# Reading an antibody interface with EspC, substitution by substitution

Our target is EspC, an excreted virulence factor from Streptomyces: MPQPDNPAHTDSQTVAQRIEALYGQPLAELEALADVPESTLLAALTGNHSALAFAERNIAFQLERLRELTSPEREIGRFDAGHILDCARRIAESVATRDAYAKSTGAVLGGLRRTTAPDTQPPAPPVSAAPTAATSRTR

Our starting binder is an antibody Fv: VH: QVQLQESGAGLVKPSETLSLTCGVAGGSISDDFWSWIRQPPGKGLEWIGEIFSSGLTNRNPSLKSRVTISVDTSKSQFSLKLSSVTAADTAVYYCARANVRLGPFGYFDYWGQGTLVTVSS VL: DIQMTQSPSILSASVGDRVTITCRASQSISFDLAWYQQKPGKAPTLVIYDTSKLQSGVPSRFSGTESGTEFTLTISSLQPDDFATYYCQQAYNLPPTFGQGTKLEIK

The two are predicted to dock like this:
């Protein structure tokens, strides 16, 4: 499993921590609350976090798969060559997705922190469900 | 040699909430995705959802908001709640590990023994 | 969702036979396919992942191949322990989805 330069600080982990800090609840509970109709901002934040985490997950997996597909012991046939190309393409797409969602979600979260009036606090999520525990994958 | 064990009530009334817990032994819960998968009697397998130790969850769109999955890393446990159950939710429920080194979207290399949950009116 | 369609639904065979089970994906899934074996009253067990890789402890008589969106599980010389139901499963996208199963029965 490949690791970032600082494995405790993937983009998705950072976004998750910021969302949890903003709403004061664990991510899994917030994802359940995002299913209610009045939670458009929360739904967008948790959805963006999920997309970011999927991209990170796929990058880590496809890098390891590429290492295996290009092993010196491996005989490369027509299907193997196609799988190598697919692997590289999925890495490139996932990198672009990761960067786009990290930037856009970070900007939204940064804008919410910049409120200067007490009445501009983010809306509290509706009270509807018990909290659920949560941590992210660190790939 | 990871071992998983499901526990919870085997009989649930319609419209109530099905609740199960999976205990994980012999490995760290913090490194993989942990899934719930069900199998109605005599039928095939349906993935319900997954959770990572951070709380990151993914749920089958076919089950939507009825599913809540949680994890307690200090107890090496993860749990399933399925709300508003009907007879169609009668199935054997399995917990399973989706090994992130094998695939990002679920190759399940360790399974619990399964527990039958019957929804009966 | 990606639909996985297995054939045949039931396969009768004798010990020593070479058997094949086919799984077709409703779209390209690259080589992101697993095969599971399930015996009555037991959980499934992983047999093959990434189309052709044997899970640890699985006998070499099991093999997997692909052609486009069709995937094949082969047992080269059927043993008594191999009579079970087999499921394919794609791991290309969420949700992961399973084929409907192939029951391999003693003839």
């Amino acid at each position: 499993m490949p690791q970032p330069d600082n494995p405790a600080h993937t983009d998705s982990q950072t976004v998750a921590q910021r969302i949890e800090a903003l709403y004061g609840q664990p991510l899994a509970e917030l994802e359940a609350l995002a299913d209610v109709p009045e939670s458009t901002l929360l739904a967008a934040l948790t959805g963006n976090h999920s997309a970011l985490a999927f991209a990170e997950r796929n990058i880590a997996f496809q890098l390891e798969r590429l290492r295996e597909l290009t092993s010196p012991e491996r005989e490369i046939g027509r299907f193997d060559a196609g799988h190598i190309l697919d692997c590289a393409r999925r890495i490139a797409e996932s990198v672009a997705t990761r960067d786009a969602y990290a930037k856009s979600t970070g900007a939204v979260l940064g804008g919410l922190r910049r409120t200067t009036a007490p009445d501009t606090q983010p809306p509290a999520p509706p009270v509807s469900a018990a909290p659920t525990a949560a941590t992210s994958r660190t790939r | 040699q990871v071992q998983l064990q499901e526990s919870g009530a085997g009989l649930v009334k319609p419209s109530e909430t099905l609740s199960l817990t999976c205990g994980v032994a012999g490995g760290s819960i913090s490194d993989d995705f942990w899934s719930w998968i069900r199998q109605p009697p005599g039928k095939g397998l349906e993935w319900i959802g997954e959770i990572f130790s951070s709380g990151l969850t993914n749920r089958n769109p076919s089950l939507k908001s009825r599913v809540t999955i949680s994890v307690d890393t200090s107890k090496s446990q993860f749990s399933l709640k399925l709300s508003s159950v009907t007879a169609a939710d009668t199935a054997v429920y399995y917990c399973a590990r989706a090994n992130v080194r094998l695939g990002p979207f679920g190759y399940f290399d360790y399974w619990g023994q399964g527990t039958l949950v019957t929804v009966s009116s | 969702d990606i639909q996985m369609t297995q054939s045949p639904s039931i396969l009768s065979a004798s010990v020593g036979d070479r058997v094949t089970i086919t799984c077709r994906a409703s779209q390209s899934i690259s080589f992101d396919l697993a095969w599971y074996q399930q015996k009555p009253g037991k959980a499934p067990t992983l047999v093959i992942y990434d189309t052709s890789k044997l899970q640890s402890g699985v006998p070499s008589r099991f093999s997997g191949t692909e052609s486009g969106t069709e995937f094949t599980l082969t047992i080269s010389s059927l043993q008594p322990d191999d009579f079970a139901t087999y499921y394919c499963q794609q791991a290309y996208n969420l949700p992961p989805t399973f084929g409907q199963g192939t029951k391999l029965e003693i003839k």

The site is mostly helical and rich in arginine. The heavy chain covers target F54, R57 and F61 and reaches a loop at D35. The light chain faces target R65, E68, L69, H83, D86 and R90.

I label antibody residues heavy or light, and numbering runs sequentially along each chain. Every structure here is a model, so every effect on binding is a prediction rather than a measurement. Each candidate is compared with the parent sequence, the best design up to that point.

## Light F31S

We begin with light F31S, which is predicted to be harmful. The phenylalanine, in CDR-L1, rests against target R65, L69 and H83. With serine, the antibody cannot be placed reliably, probably because so small a side chain cannot cover that patch. We keep the phenylalanine.

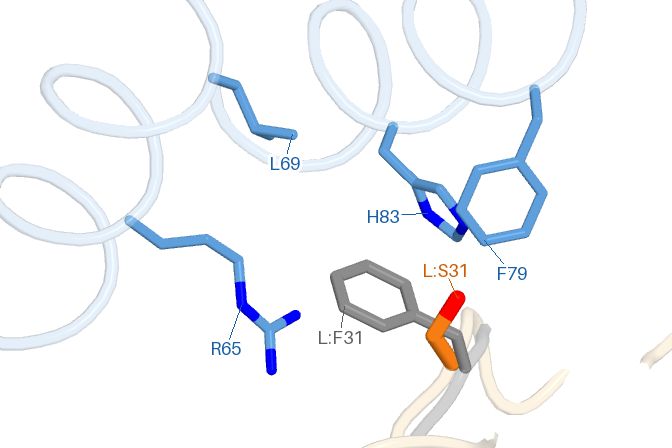
Light F31S beside target R65, L69, F79 and H83, with the old side chain gray, the new one orange and target residues blue. Each close-up shows one of several predicted models, with close polar atoms joined by dashes; the text follows the consensus of the predictions, so the two can differ.

## Light S30H

With light S30H, predicted binding is reduced. The serine hydrogen-bonds to target D86, whereas the histidine candidate has no dependable binding arrangement. A bulky ring may fit poorly where a small hydroxyl sits, and serine stays.

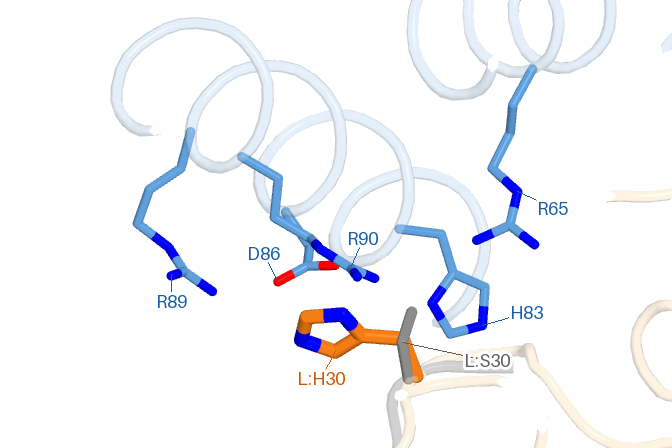
Light S30H laid onto the parent pose, with target R65, H83, D86, R89 and R90.

## Heavy F33I

Heavy F33I, in CDR-H1, is predicted to be harmful. The phenylalanine lies against target R57, and the isoleucine version finds no convincing pose. A flat aromatic face plausibly suits arginine better than a branched aliphatic group does. The parent sequence stands.

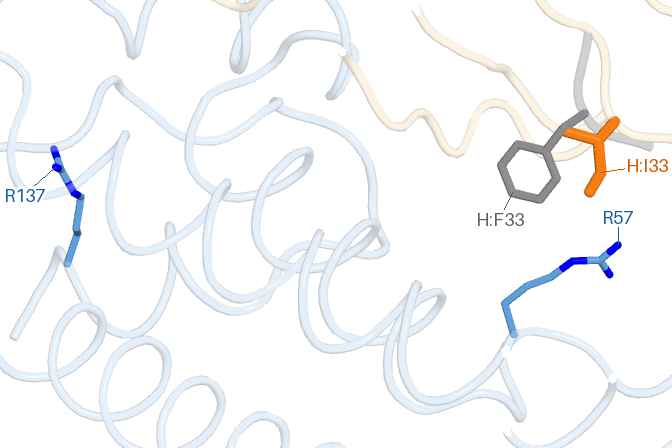
Heavy F33I with target R57 and R137.

## Light F31Y

For light F31Y, predicted binding is improved. The pose shifts, and the ring moves from target R65, L69 and H83 to G82, H83 and D86. Light S30 gains a hydrogen bond to target R90, while the light Y92 backbone loses its bond to that arginine and light E66 loses one to target H83.

Tyrosine keeps the ring that serine lacks and adds a hydroxyl, which may suit these partly polar surroundings. We carry it forward.

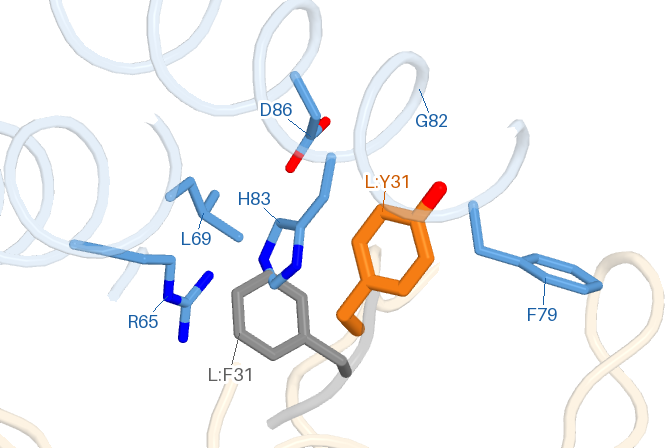
Light F31Y among target R65, L69, F79, G82, H83 and D86.

## Heavy F52D

Heavy F52D, in CDR-H2, is predicted to be helpful. Neither side chain holds a steady contact with the target, so direct contacts do not explain the gain. The pose does move: light Y31 leaves target G82, settles against R65 and L69, and hydrogen-bonds to R65. Meanwhile, light S30 gives up its hydrogen bonds to target D86 and R90. This candidate becomes the parent sequence.

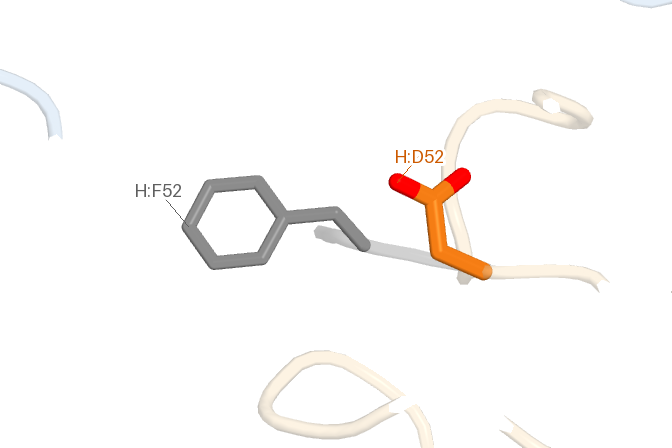
Heavy F52D, with no target residue near enough to draw.

## Heavy P104E and light L94H

When heavy P104E is paired with light L94H, predicted binding is essentially unchanged. In CDR-H3, the proline contacts target F61, and the glutamate contacts both F61 and N58. Light L94, at this stage lying against target T135, S136 and R137 near the C-terminus, becomes a histidine that only grazes R137 and R139. Both substitutions could be harmless, or their effects could cancel. Neither is kept.

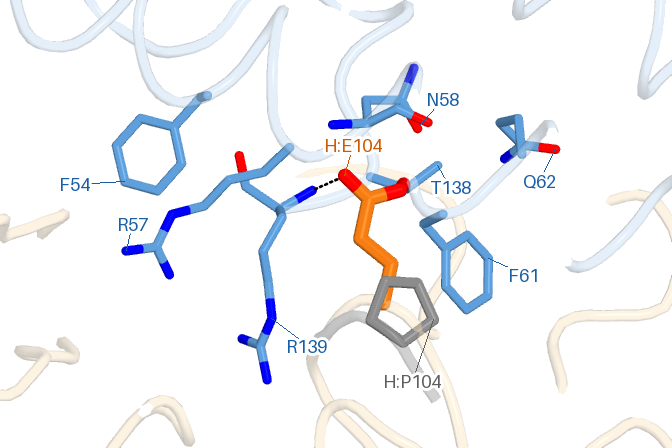
Heavy P104E with target residues including F54, R57, N58, F61 and Q62.

## Heavy F105D and light A91S

Together, heavy F105D and light A91S are predicted to be very harmful. Heavy F105 nestles against target F54, R137 and R139, while light A91 only brushes R139. The candidate has no trustworthy pose. I suspect the exchange of a large hydrophobic ring for a short, charged group, but the pair cannot tell us which substitution is responsible. We discard both.

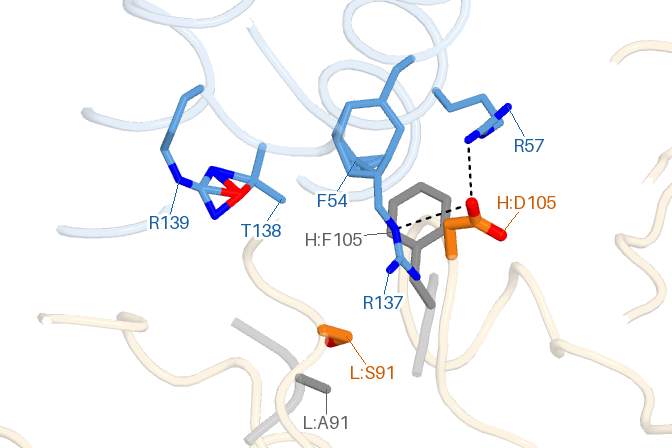
Heavy F105D and light A91S with target F54, R57, R137, T138 and R139.

## Light Y92E

Light Y92E sharply reduces predicted binding. Consider how much this CDR-L3 tyrosine does: it hydrogen-bonds to target D86 and R89, lies against D86 and R90, and bonds to R90 through its backbone. With glutamate, the placement of the antibody becomes uncertain.

An acid might look attractive beside arginines, but it removes the ring and may be repelled by target D86. Tyrosine remains.

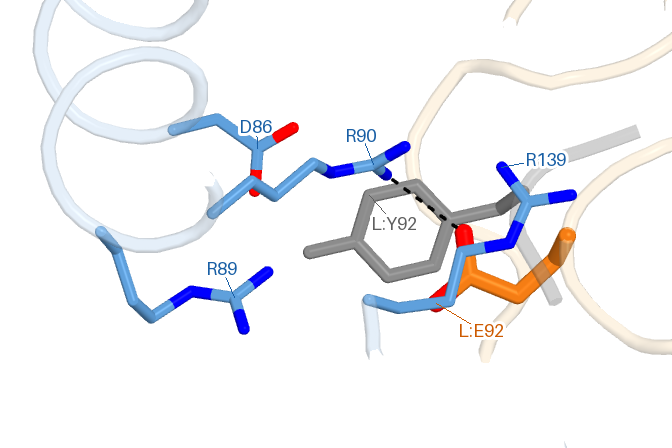
Light Y92E with target D86, R89, R90 and R139.

## Heavy L102W and heavy G103R

The CDR-H3 pair heavy L102W and G103R is predicted to be helpful. The leucine has no lasting contact, and the tryptophan just skims target R57, F61 and E64. Where the glycine scarcely reaches target F61, the arginine presses against it, although this puts a positive charge near target R65.

The pose shifts too. Heavy D52 now forms a salt bridge with target R57, heavy P104 meets target F54, and light S30 hydrogen-bonds to target H83. These gains may outweigh the repulsion, though we cannot credit either substitution alone. Both enter the parent sequence.

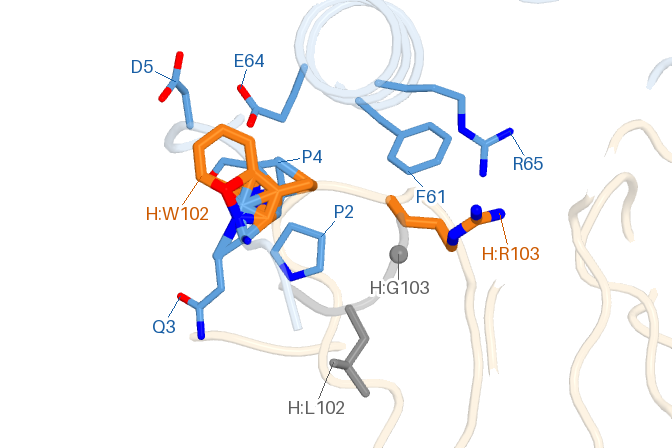
Heavy L102W and G103R, with the old binder laid onto the new pose, near target residues including F61, E64 and R65.

## Light D32L and light Y92R

Predicted binding is greatly reduced by light D32L with light Y92R, and no reliable pose emerges. Leucine cannot make the aspartate's salt bridge to target R65. Arginine replaces the tyrosine's contacts at target D86, R89 and R90 with a positive charge in an already basic neighborhood. Either substitution could account for the loss, and we keep neither.

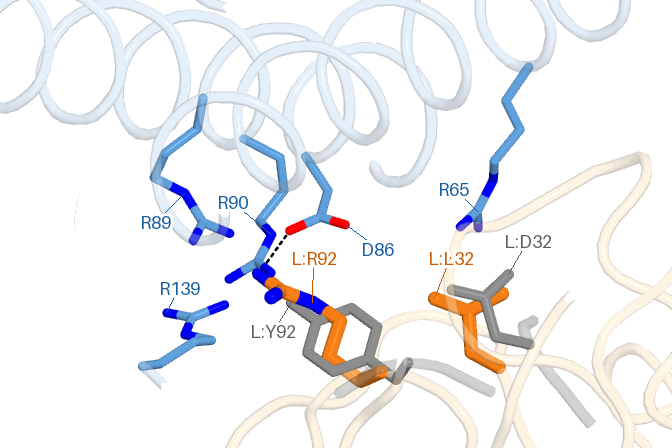
Light Y92R and D32L with target R65, D86, R89, R90 and R139.

## Light S30G and light K53V

The candidate combining light S30G and light K53V has much reduced predicted binding. In the parent sequence, the serine hydrogen-bonds to target H83, and the CDR-L2 lysine forms a salt bridge with target E68. Glycine and valine offer neither side-chain interaction, and the complex is left poorly defined. We cannot separate their effects, and both are dropped.

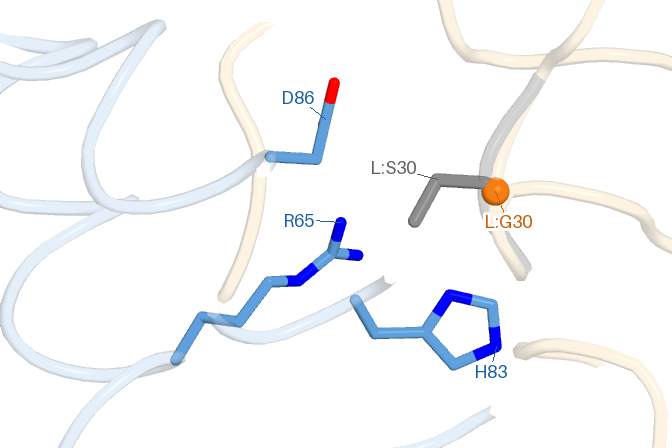
Light S30G laid onto the parent pose, with target R65, H83 and D86.

## Light S30D

Light S30D is predicted to be strongly harmful. It replaces the hydroxyl that bonds to target H83 with a carboxylate. Repulsion from nearby target D86 is a reasonable guess, though there is no credible pose to check it against. We retain serine.

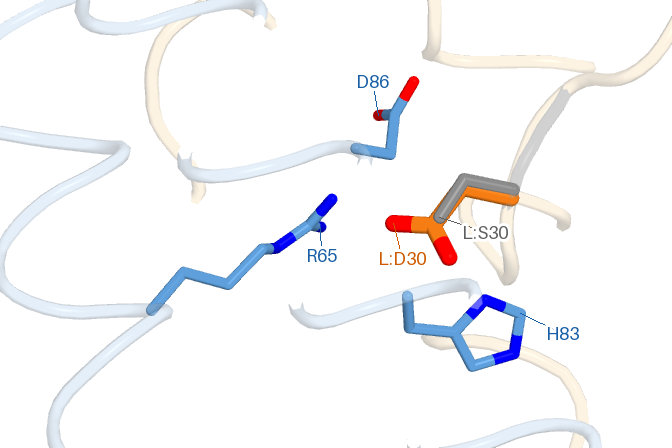
Light S30D superimposed on the parent pose, beside target R65, H83 and D86.

## Light P95S

With light P95S, predicted binding is improved. Neither residue steadily touches the target. Elsewhere, light D32 gains a salt bridge to target R90, while light S30 and light N93 lose hydrogen bonds to target H83 and R90, respectively. Removing proline may let CDR-L3 relax, which would make the benefit indirect. The substitution joins the parent sequence.

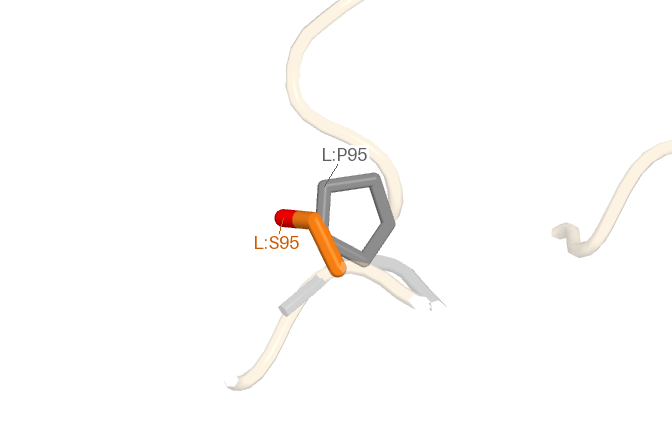
Light P95S, with no target residue within drawing distance.

## Heavy G55K

Heavy G55K is predicted to be harmful. This CDR-H2 glycine lightly touches target A28 and E31; lysine leans on A28, and the pose shifts. Notice that no salt bridge to target E31 appears. Glycine may permit a loop shape that other residues adopt less easily, and it stays.

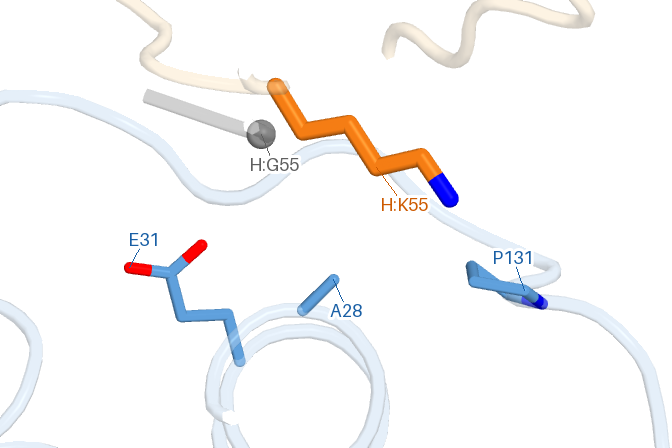
Heavy G55K with target A28, E31 and P131.

## Heavy G55R

Heavy G55R reduces predicted binding. Like glycine, arginine makes only glancing contact with target A28 and E31. Light S30 regains its bond to target H83, but heavy F33 loses its packing against target F54, as does heavy L56 against target R57. A long basic side chain seems to disturb the fit for little return, so we keep glycine.

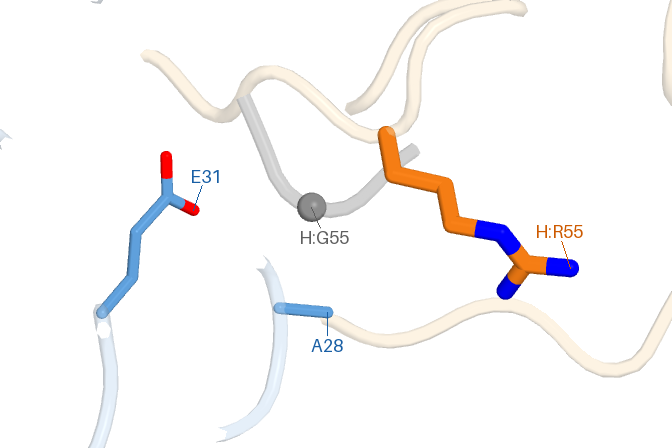
Heavy G55R with target A28 and E31.

## The resulting design

The best design carries heavy F52D, L102W and G103R with light F31Y and P95S: VH: QVQLQESGAGLVKPSETLSLTCGVAGGSISDDFWSWIRQPPGKGLEWIGEIDSSGLTNRNPSLKSRVTISVDTSKSQFSLKLSSVTAADTAVYYCARANVRWRPFGYFDYWGQGTLVTVSS VL: DIQMTQSPSILSASVGDRVTITCRASQSISYDLAWYQQKPGKAPTLVIYDTSKLQSGVPSRFSGTESGTEFTLTISSLQPDDFATYYCQQAYNLSPTFGQGTKLEIK

Its predicted binding is greatly improved over the start, and confidence in the modeled interface is moderate.

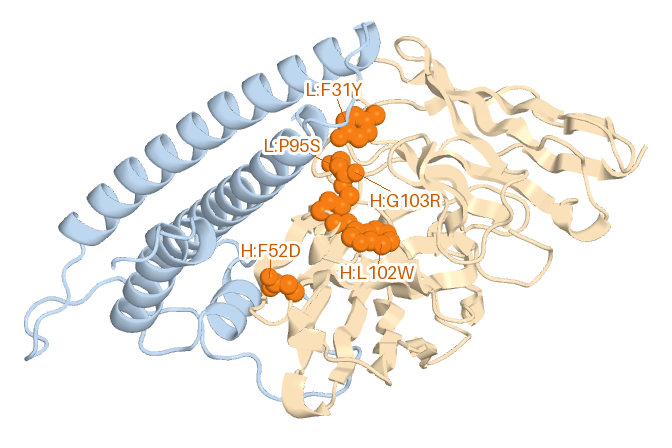
The whole final complex, with the target pale blue, the binder pale orange and side chains that differ from the start as orange spheres.

## What EspC wants from a binder

On the light chain, the predictions favor tyrosine at 31, against target R65, L69 and H83, and at 92, against target D86, R89 and R90. Complementary charges surround these rings: light D32 pairs with target R65 and R90, light D50 with target R65, and light K53 with target E68.

On the heavy chain, they favor aromatic and hydrophobic cover from F33, L56, P104 and F105 across target F54, R57, N58 and F61. Heavy D52 and R59 supply salt bridges to target R57 and D35, respectively, and heavy W102 with R103 is favored as a pair near target F61.

The predictions argue against removing the contacting aromatic rings, even to offer an acid to a nearby arginine, and against long basic residues in place of heavy G55. They prefer serine to histidine or aspartate at light 30, although its hydrogen bonds come and go. And they prefer serine to proline at light 95, a position that matters without any steady contact of its own.